Target, an acyltransferase from Idiomarina (possibly one domain of it): MGLKNTILRAVYMLTSSFPGSNSNSLFSKFRIFLLRRMGAEIGIHCSVLKNVEISNPRNLVVGDCSGLGARNTINCQGKVAIGERVLMGPEVMIFTATHVWNDEIKTFYKQGIETSRIDIGDDSWIGARAIILPGVKIGRGAVVAAGAVVTSDVPSYTVVGGVPARIIKHKGSSTK

Starting binder, a 112-residue nanobody (VHH): EVQLVESGGGLVQAGGSLRLSCVASGISISDSATAWYRQPPGNERDWVATIEDEKTFYADSVKGRFTVSRDNAKNTLYLQMNSLEPEDTATYYCWDGDHDIWGQGTLVTVSS

The site lay toward the target's C-terminus, mostly on loops. Numbering is sequential along each chain, with no antibody scheme, and every residue cited from 137 upward is the target's. All structures and binding effects were computed, not measured.

In the starting model, the binder's CDR2 met target residues K137, D153, P155 and S156 through E52, K55 and F57. A33 in CDR1 and W95 and D98 in CDR3 gathered around target Y157, with D98 also reaching R140. Framework residues Y37, W47 and W102 covered I167, H170, G172 and S173 between them. Each mutant was built on, and compared with, the incumbent, the best design up to that point.

G97->L + D98->F decreased predicted affinity. In CDR3, G97 had only grazed target Y157, while D98 had hydrogen-bonded to it and formed a salt bridge with R140. Phenylalanine can make neither bond, which may have mattered, but the mutant could not be placed reliably and neither swap was tested alone.

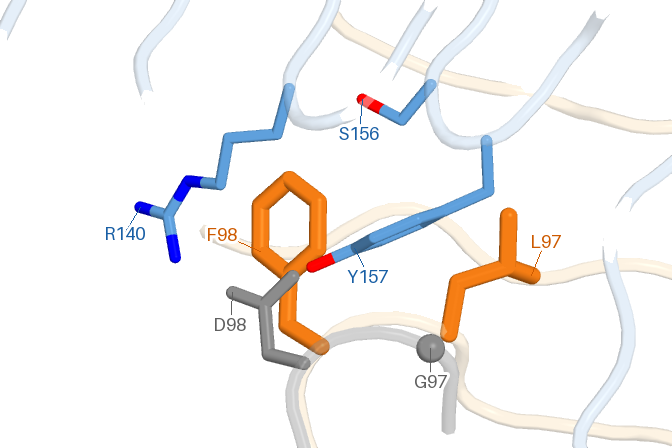
G97->L + D98->F near target R140, S156 and Y157, with old side chains gray, new ones orange and target residues blue. These views use one predicted model apiece and draw its polar contacts as dashes; the discussion ignores those that don't recur across predictions.

A33->I + E52->D + K55->Q + F57->Y came out behind in the prediction. The shorter aspartate may have fallen short of target S156, to which E52 had hydrogen-bonded, and glutamine lacked the charge that paired K55 with D153. With the binding mode uncertain, these remained guesses.

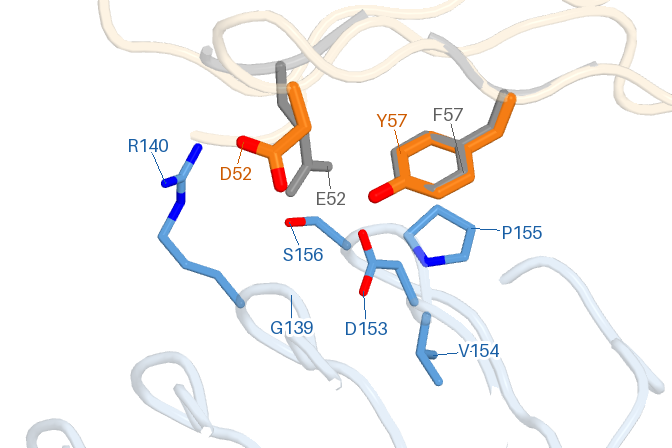
E52->D and F57->Y, overlaid on the earlier pose, with target D153, P155 and S156.

S32->D + E54->D + F57->Y + H99->Y left predicted affinity about the same. Position 32 still brushed target R140, and 54 and 99 made no lasting contact. Y57 kept the phenylalanine's contact with P155 but not with D153. Elsewhere, D98 settled against Y157 and W47 came away from I167. Tyrosine thus seemed tolerable at 57 in this company. The starting design remained the incumbent.

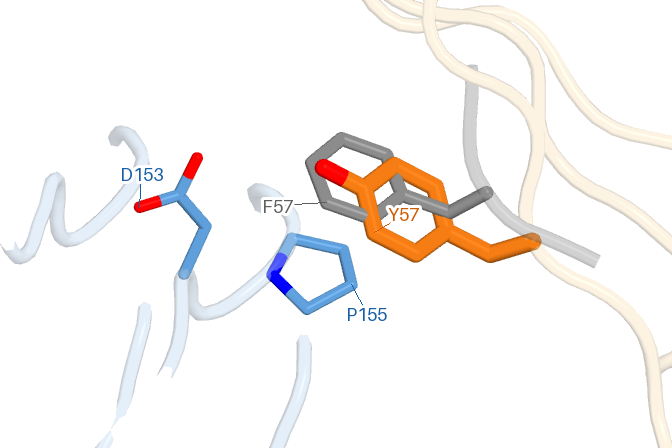
F57->Y beside target D153 and P155.

S32->D + A33->N + K55->T + F57->Y was expected to reduce affinity sharply. No dependable complex emerged. Since the swaps at 32 and 57 had just been tolerated, suspicion fell on the other two: asparagine put a polar group where A33 had rested on target Y157, and threonine could not replace K55's salt bridge to D153.

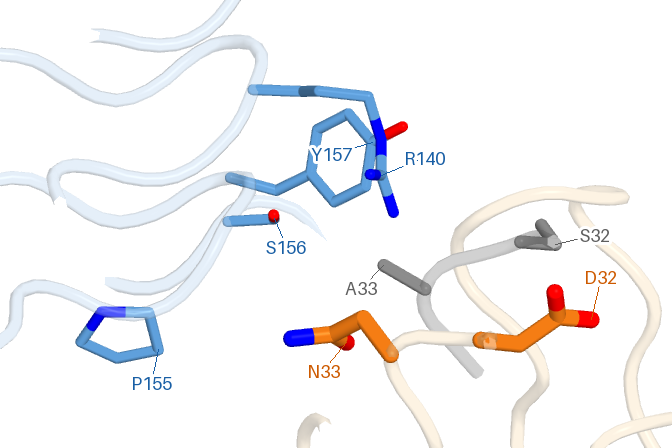
S32->D and A33->N near target R140, P155, S156 and Y157.

With W95->L + G97->F, predicted affinity fell steeply. The broad indole of W95 had lain against target Y157 and G172. Leucine offers much less flat surface, and a ring added at 97 apparently did not compensate, although the model gave no trustworthy view of either new side chain.

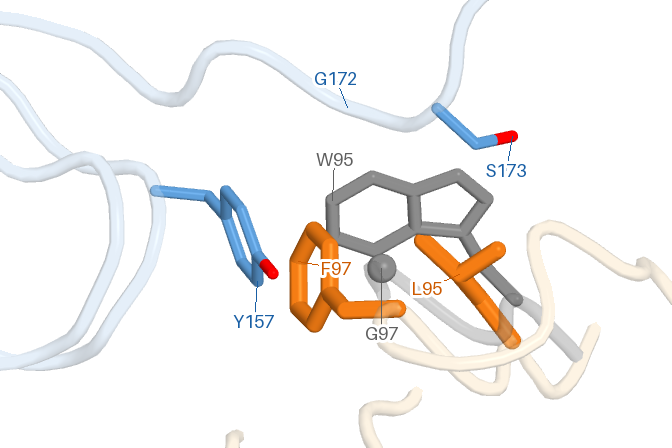
W95->L + G97->F with target Y157, G172 and S173.

W95->V + G97->V also came out behind in the prediction, by a smaller margin. The same tryptophan contacts were at stake, and the pose was again unresolved. Valine is short and branches next to the backbone, so it was probably a poor substitute for the indole.

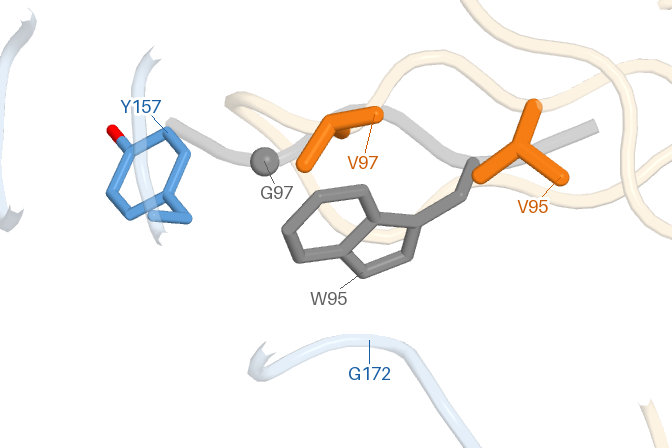
W95->V + G97->V beside target Y157 and G172.

F57->N + G97->E brought a large decrease in predicted affinity. Asparagine removed the ring that had covered target D153 and P155, and glutamate introduced a charge near Y157. Either could have been costly, and without a credible pose they could not be told apart.

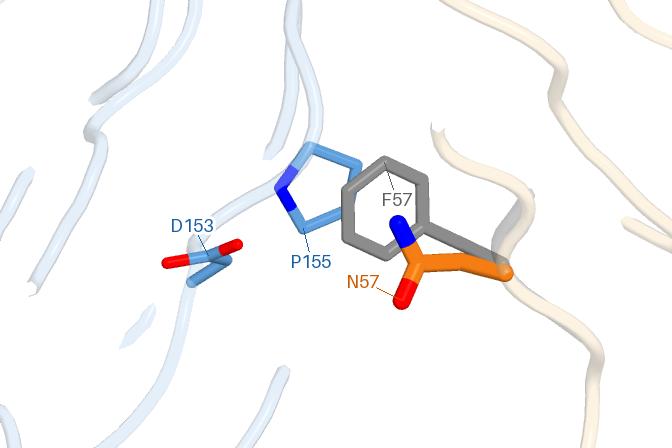
F57->N, overlaid on the earlier pose, with target D153 and P155.

G97->K, on its own, was expected to reduce affinity greatly. The glycine had offered little contact to lose, so the trouble probably came from what lysine added, perhaps a charge that was hard to accommodate beside target Y157. The mutant had no well-defined placement to confirm this.

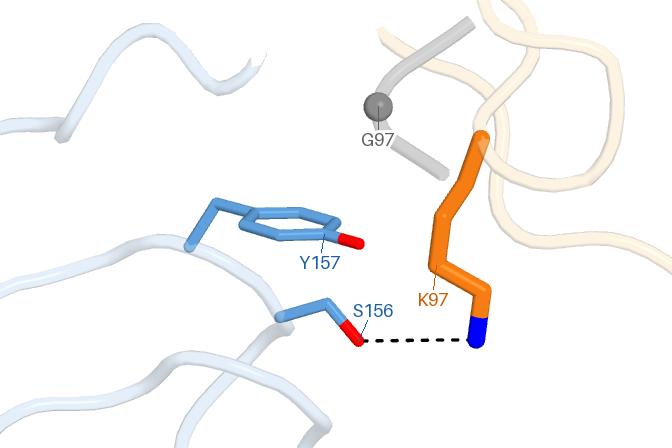
G97->K near target S156 and Y157.

E52->I + K55->D + F57->Y + G97->S finished far behind in the prediction. Its new contacts could not be established. Isoleucine had no way to reproduce E52's hydrogen bonds to the side chain and backbone of target S156, and aspartate at 55 would have faced D153 with a like charge.

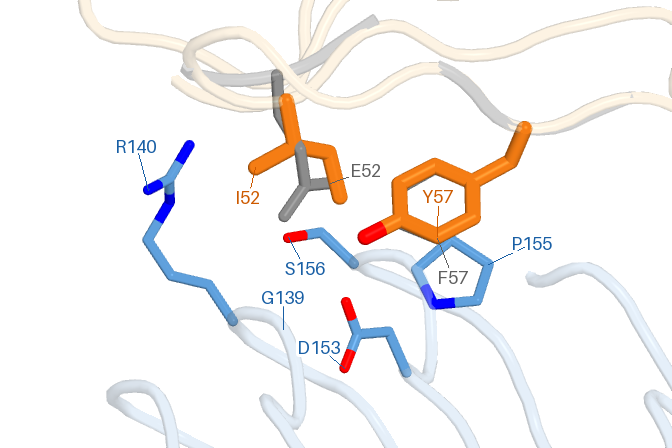
E52->I and F57->Y, overlaid on the earlier pose, with target D153, P155 and S156.

For S32->R + A33->G + K55->E + F57->A, predicted affinity dropped heavily. The swaps removed the methyl against target Y157 and the ring against P155, reversed the charge facing D153, and put a positive charge near R140. The model found no convincing arrangement, and no single cause could be picked out.

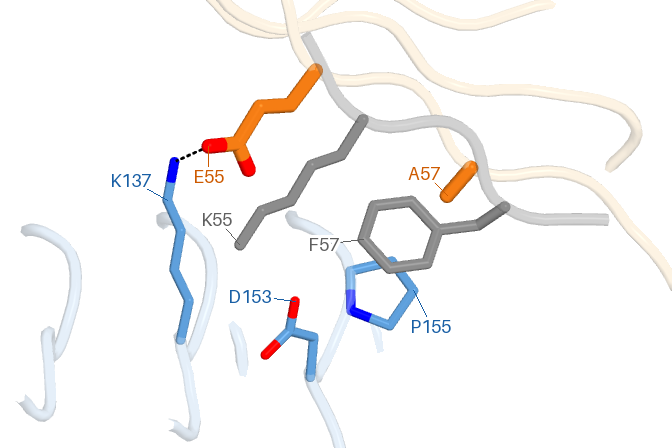
K55->E and F57->A with target K137, D153 and P155.

D31->S + S32->A increased predicted affinity. Both CDR1 positions merely skimmed target R140, before and after, so their own contacts did not explain the gain. The differences appeared elsewhere, as K55 fitted more closely against D153 and D98 against Y157, which suggested an indirect effect. This mutant became the incumbent.

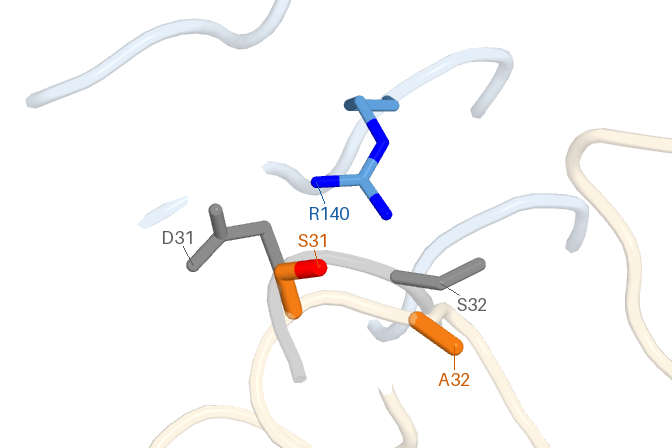
D31->S + S32->A near target R140.

F57->L put the design far behind in the prediction. Phenylalanine had lain across target D153 and P155, and with leucine the complex was no longer modelled with confidence. As a lone swap it was informative: hydrophobicity was apparently not enough here. Aromatic faces stack well on proline rings, which a branched aliphatic chain imitates poorly.

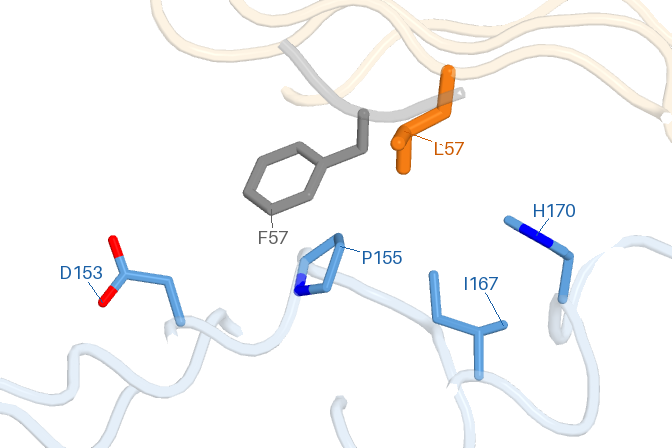
F57->L with target D153, P155, I167 and H170.

E52->S + K55->H + F57->N + G97->F lowered predicted affinity by a wide margin. Serine had less reach toward target S156, mostly neutral histidine was a doubtful partner for D153, and asparagine again took the ring off P155. The pose was undetermined, but weakening these CDR2 contacts together was a plausible cause.

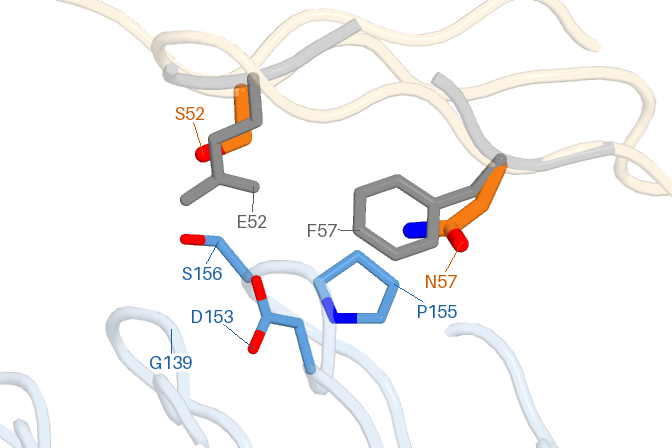
E52->S and F57->N, overlaid on the earlier pose, with target D153, P155 and S156.

S28->N + F57->W + G97->L + D98->A was expected to enhance affinity, and it took over as the incumbent. W57 kept the contacts with target D153 and P155, extended to I167, and hydrogen-bonded to the backbone of D153, something an indole NH can do and phenylalanine cannot. L97 nestled against Y157 and H170. A98 stayed against Y157 but gave up the aspartate's hydrogen bond to it and the salt bridge to R140. Position 28 remained off the interface.

The binder also shifted. Y37 and T50 gained hydrogen bonds to target H170, while A33 left Y157 and Y37 left G172. No swap could be credited alone, but leucine at 97 had fared badly alongside F98, so its value seemed to depend on context.

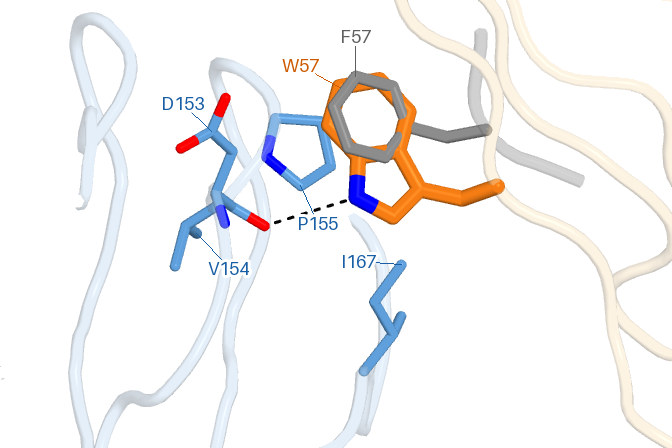
F57->W with target D153, V154, P155 and I167.

W57->Y + A98->D caused a large fall in predicted affinity. Y57 still touched target P155 and I167 but lost D153, backbone hydrogen bond included. D98 recovered the salt bridge to R140 in place of the contact with Y157, and T50 no longer sat snugly on H170. The restored ion pair evidently did not offset the losses.

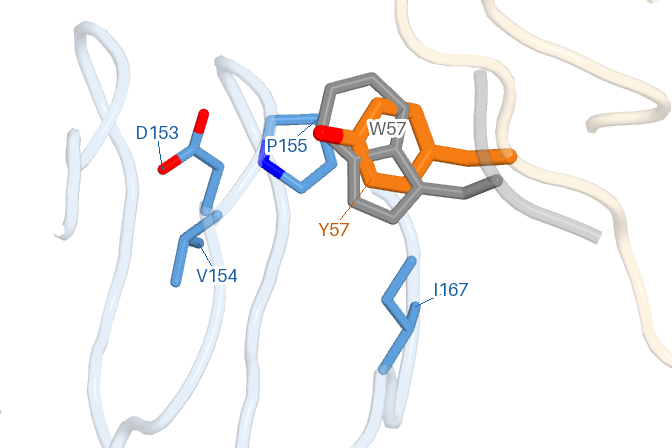
W57->Y beside target D153, V154, P155 and I167.

W95->Q + A98->M came out behind in the prediction. In the shifted pose W95 had covered target H170, K171 and G172, whereas glutamine only brushed the first two. T50 also loosened from H170. M98 retained the contact with Y157, making the missing indole the likelier cause.

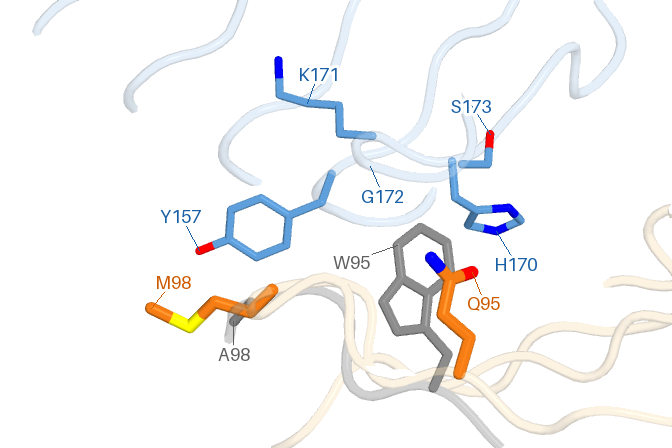
W95->Q + A98->M with target Y157, H170, K171 and G172.

Predicted affinity increased with A32->D, which became the incumbent. Neither residue held a persistent contact with the target, so the contacts gave no explanation. An effect on CDR1 shape or on overall charge was possible, though aspartate here had brought no net gain in an earlier combination.

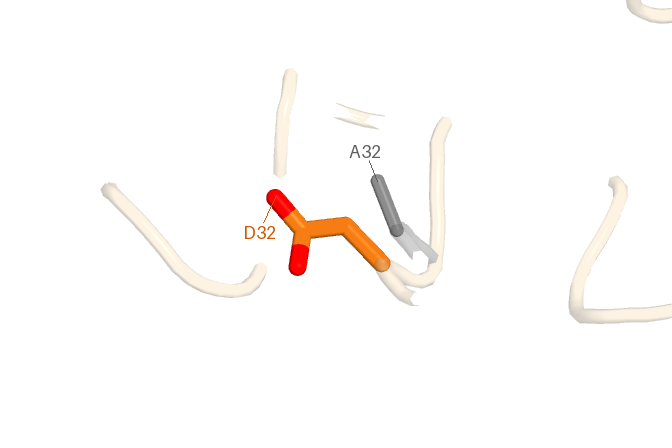
A32->D, with no target residue close enough to be drawn.

T50->F was expected to reduce affinity severely. This CDR2 threonine had fitted against target P155 and H170 and hydrogen-bonded to the histidine. Phenylalanine removed the hydroxyl and probably overfilled the space, though the resulting complex was too uncertain to show a clash.

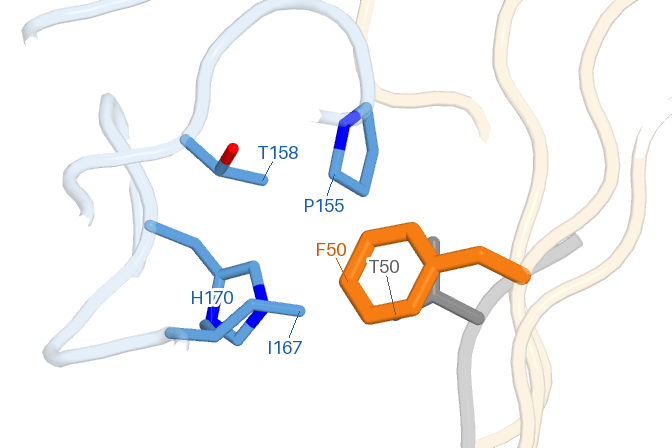
T50->F with target P155, T158, I167 and H170.

The best design overall carried S28->N + D31->S + S32->D + F57->W + G97->L + D98->A: EVQLVESGGGLVQAGGSLRLSCVASGINISSDATAWYRQPPGNERDWVATIEDEKTWYADSVKGRFTVSRDNAKNTLYLQMNSLEPEDTATYYCWDLAHDIWGQGTLVTVSS

It came out far ahead of the start in the prediction, with a moderately confident interface. In its model, the binder's D53 formed a salt bridge with target K137, the backbones of L97 and A98 hydrogen-bonded to S173, and D100 hydrogen-bonded to S174.

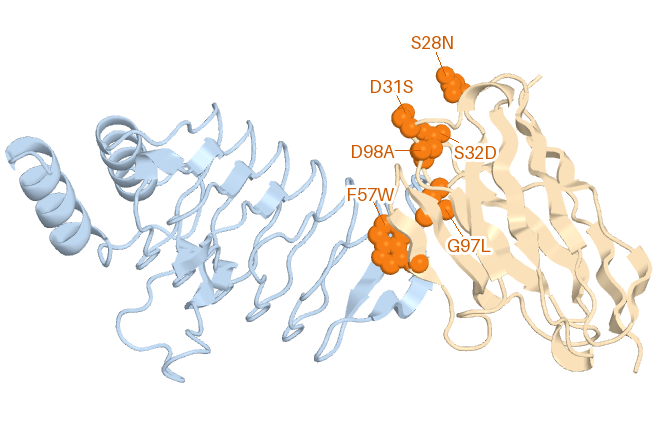
The final complex, with the target pale blue, the binder pale orange and side chains that differ from the start as orange spheres.

Against this target, the predictions favored broad aromatic side chains at binder positions 57 and 95. Tryptophan at 57 covered target D153, P155 and I167 and added a backbone hydrogen bond, while tryptophan at 95 spanned H170 to G172. They also favored a small hydroxyl-bearing residue at 50 for H170, and leucine at 97 between Y157 and H170, paired with alanine at 98. The best design retained glutamate at 52 for S156 and framework W47 against I167 and H170, and it gained from aspartate at 32 for reasons that stayed unclear.

The predictions disfavored non-aromatic residues at 57, a bulky ring at 50 and lysine at 97. Every mutant that replaced W95, E52, K55 or A33 also fell behind, though always with other swaps present. The salt bridge to target R140 appeared dispensable, and the preferred design instead fitted closely around P155, Y157 and H170.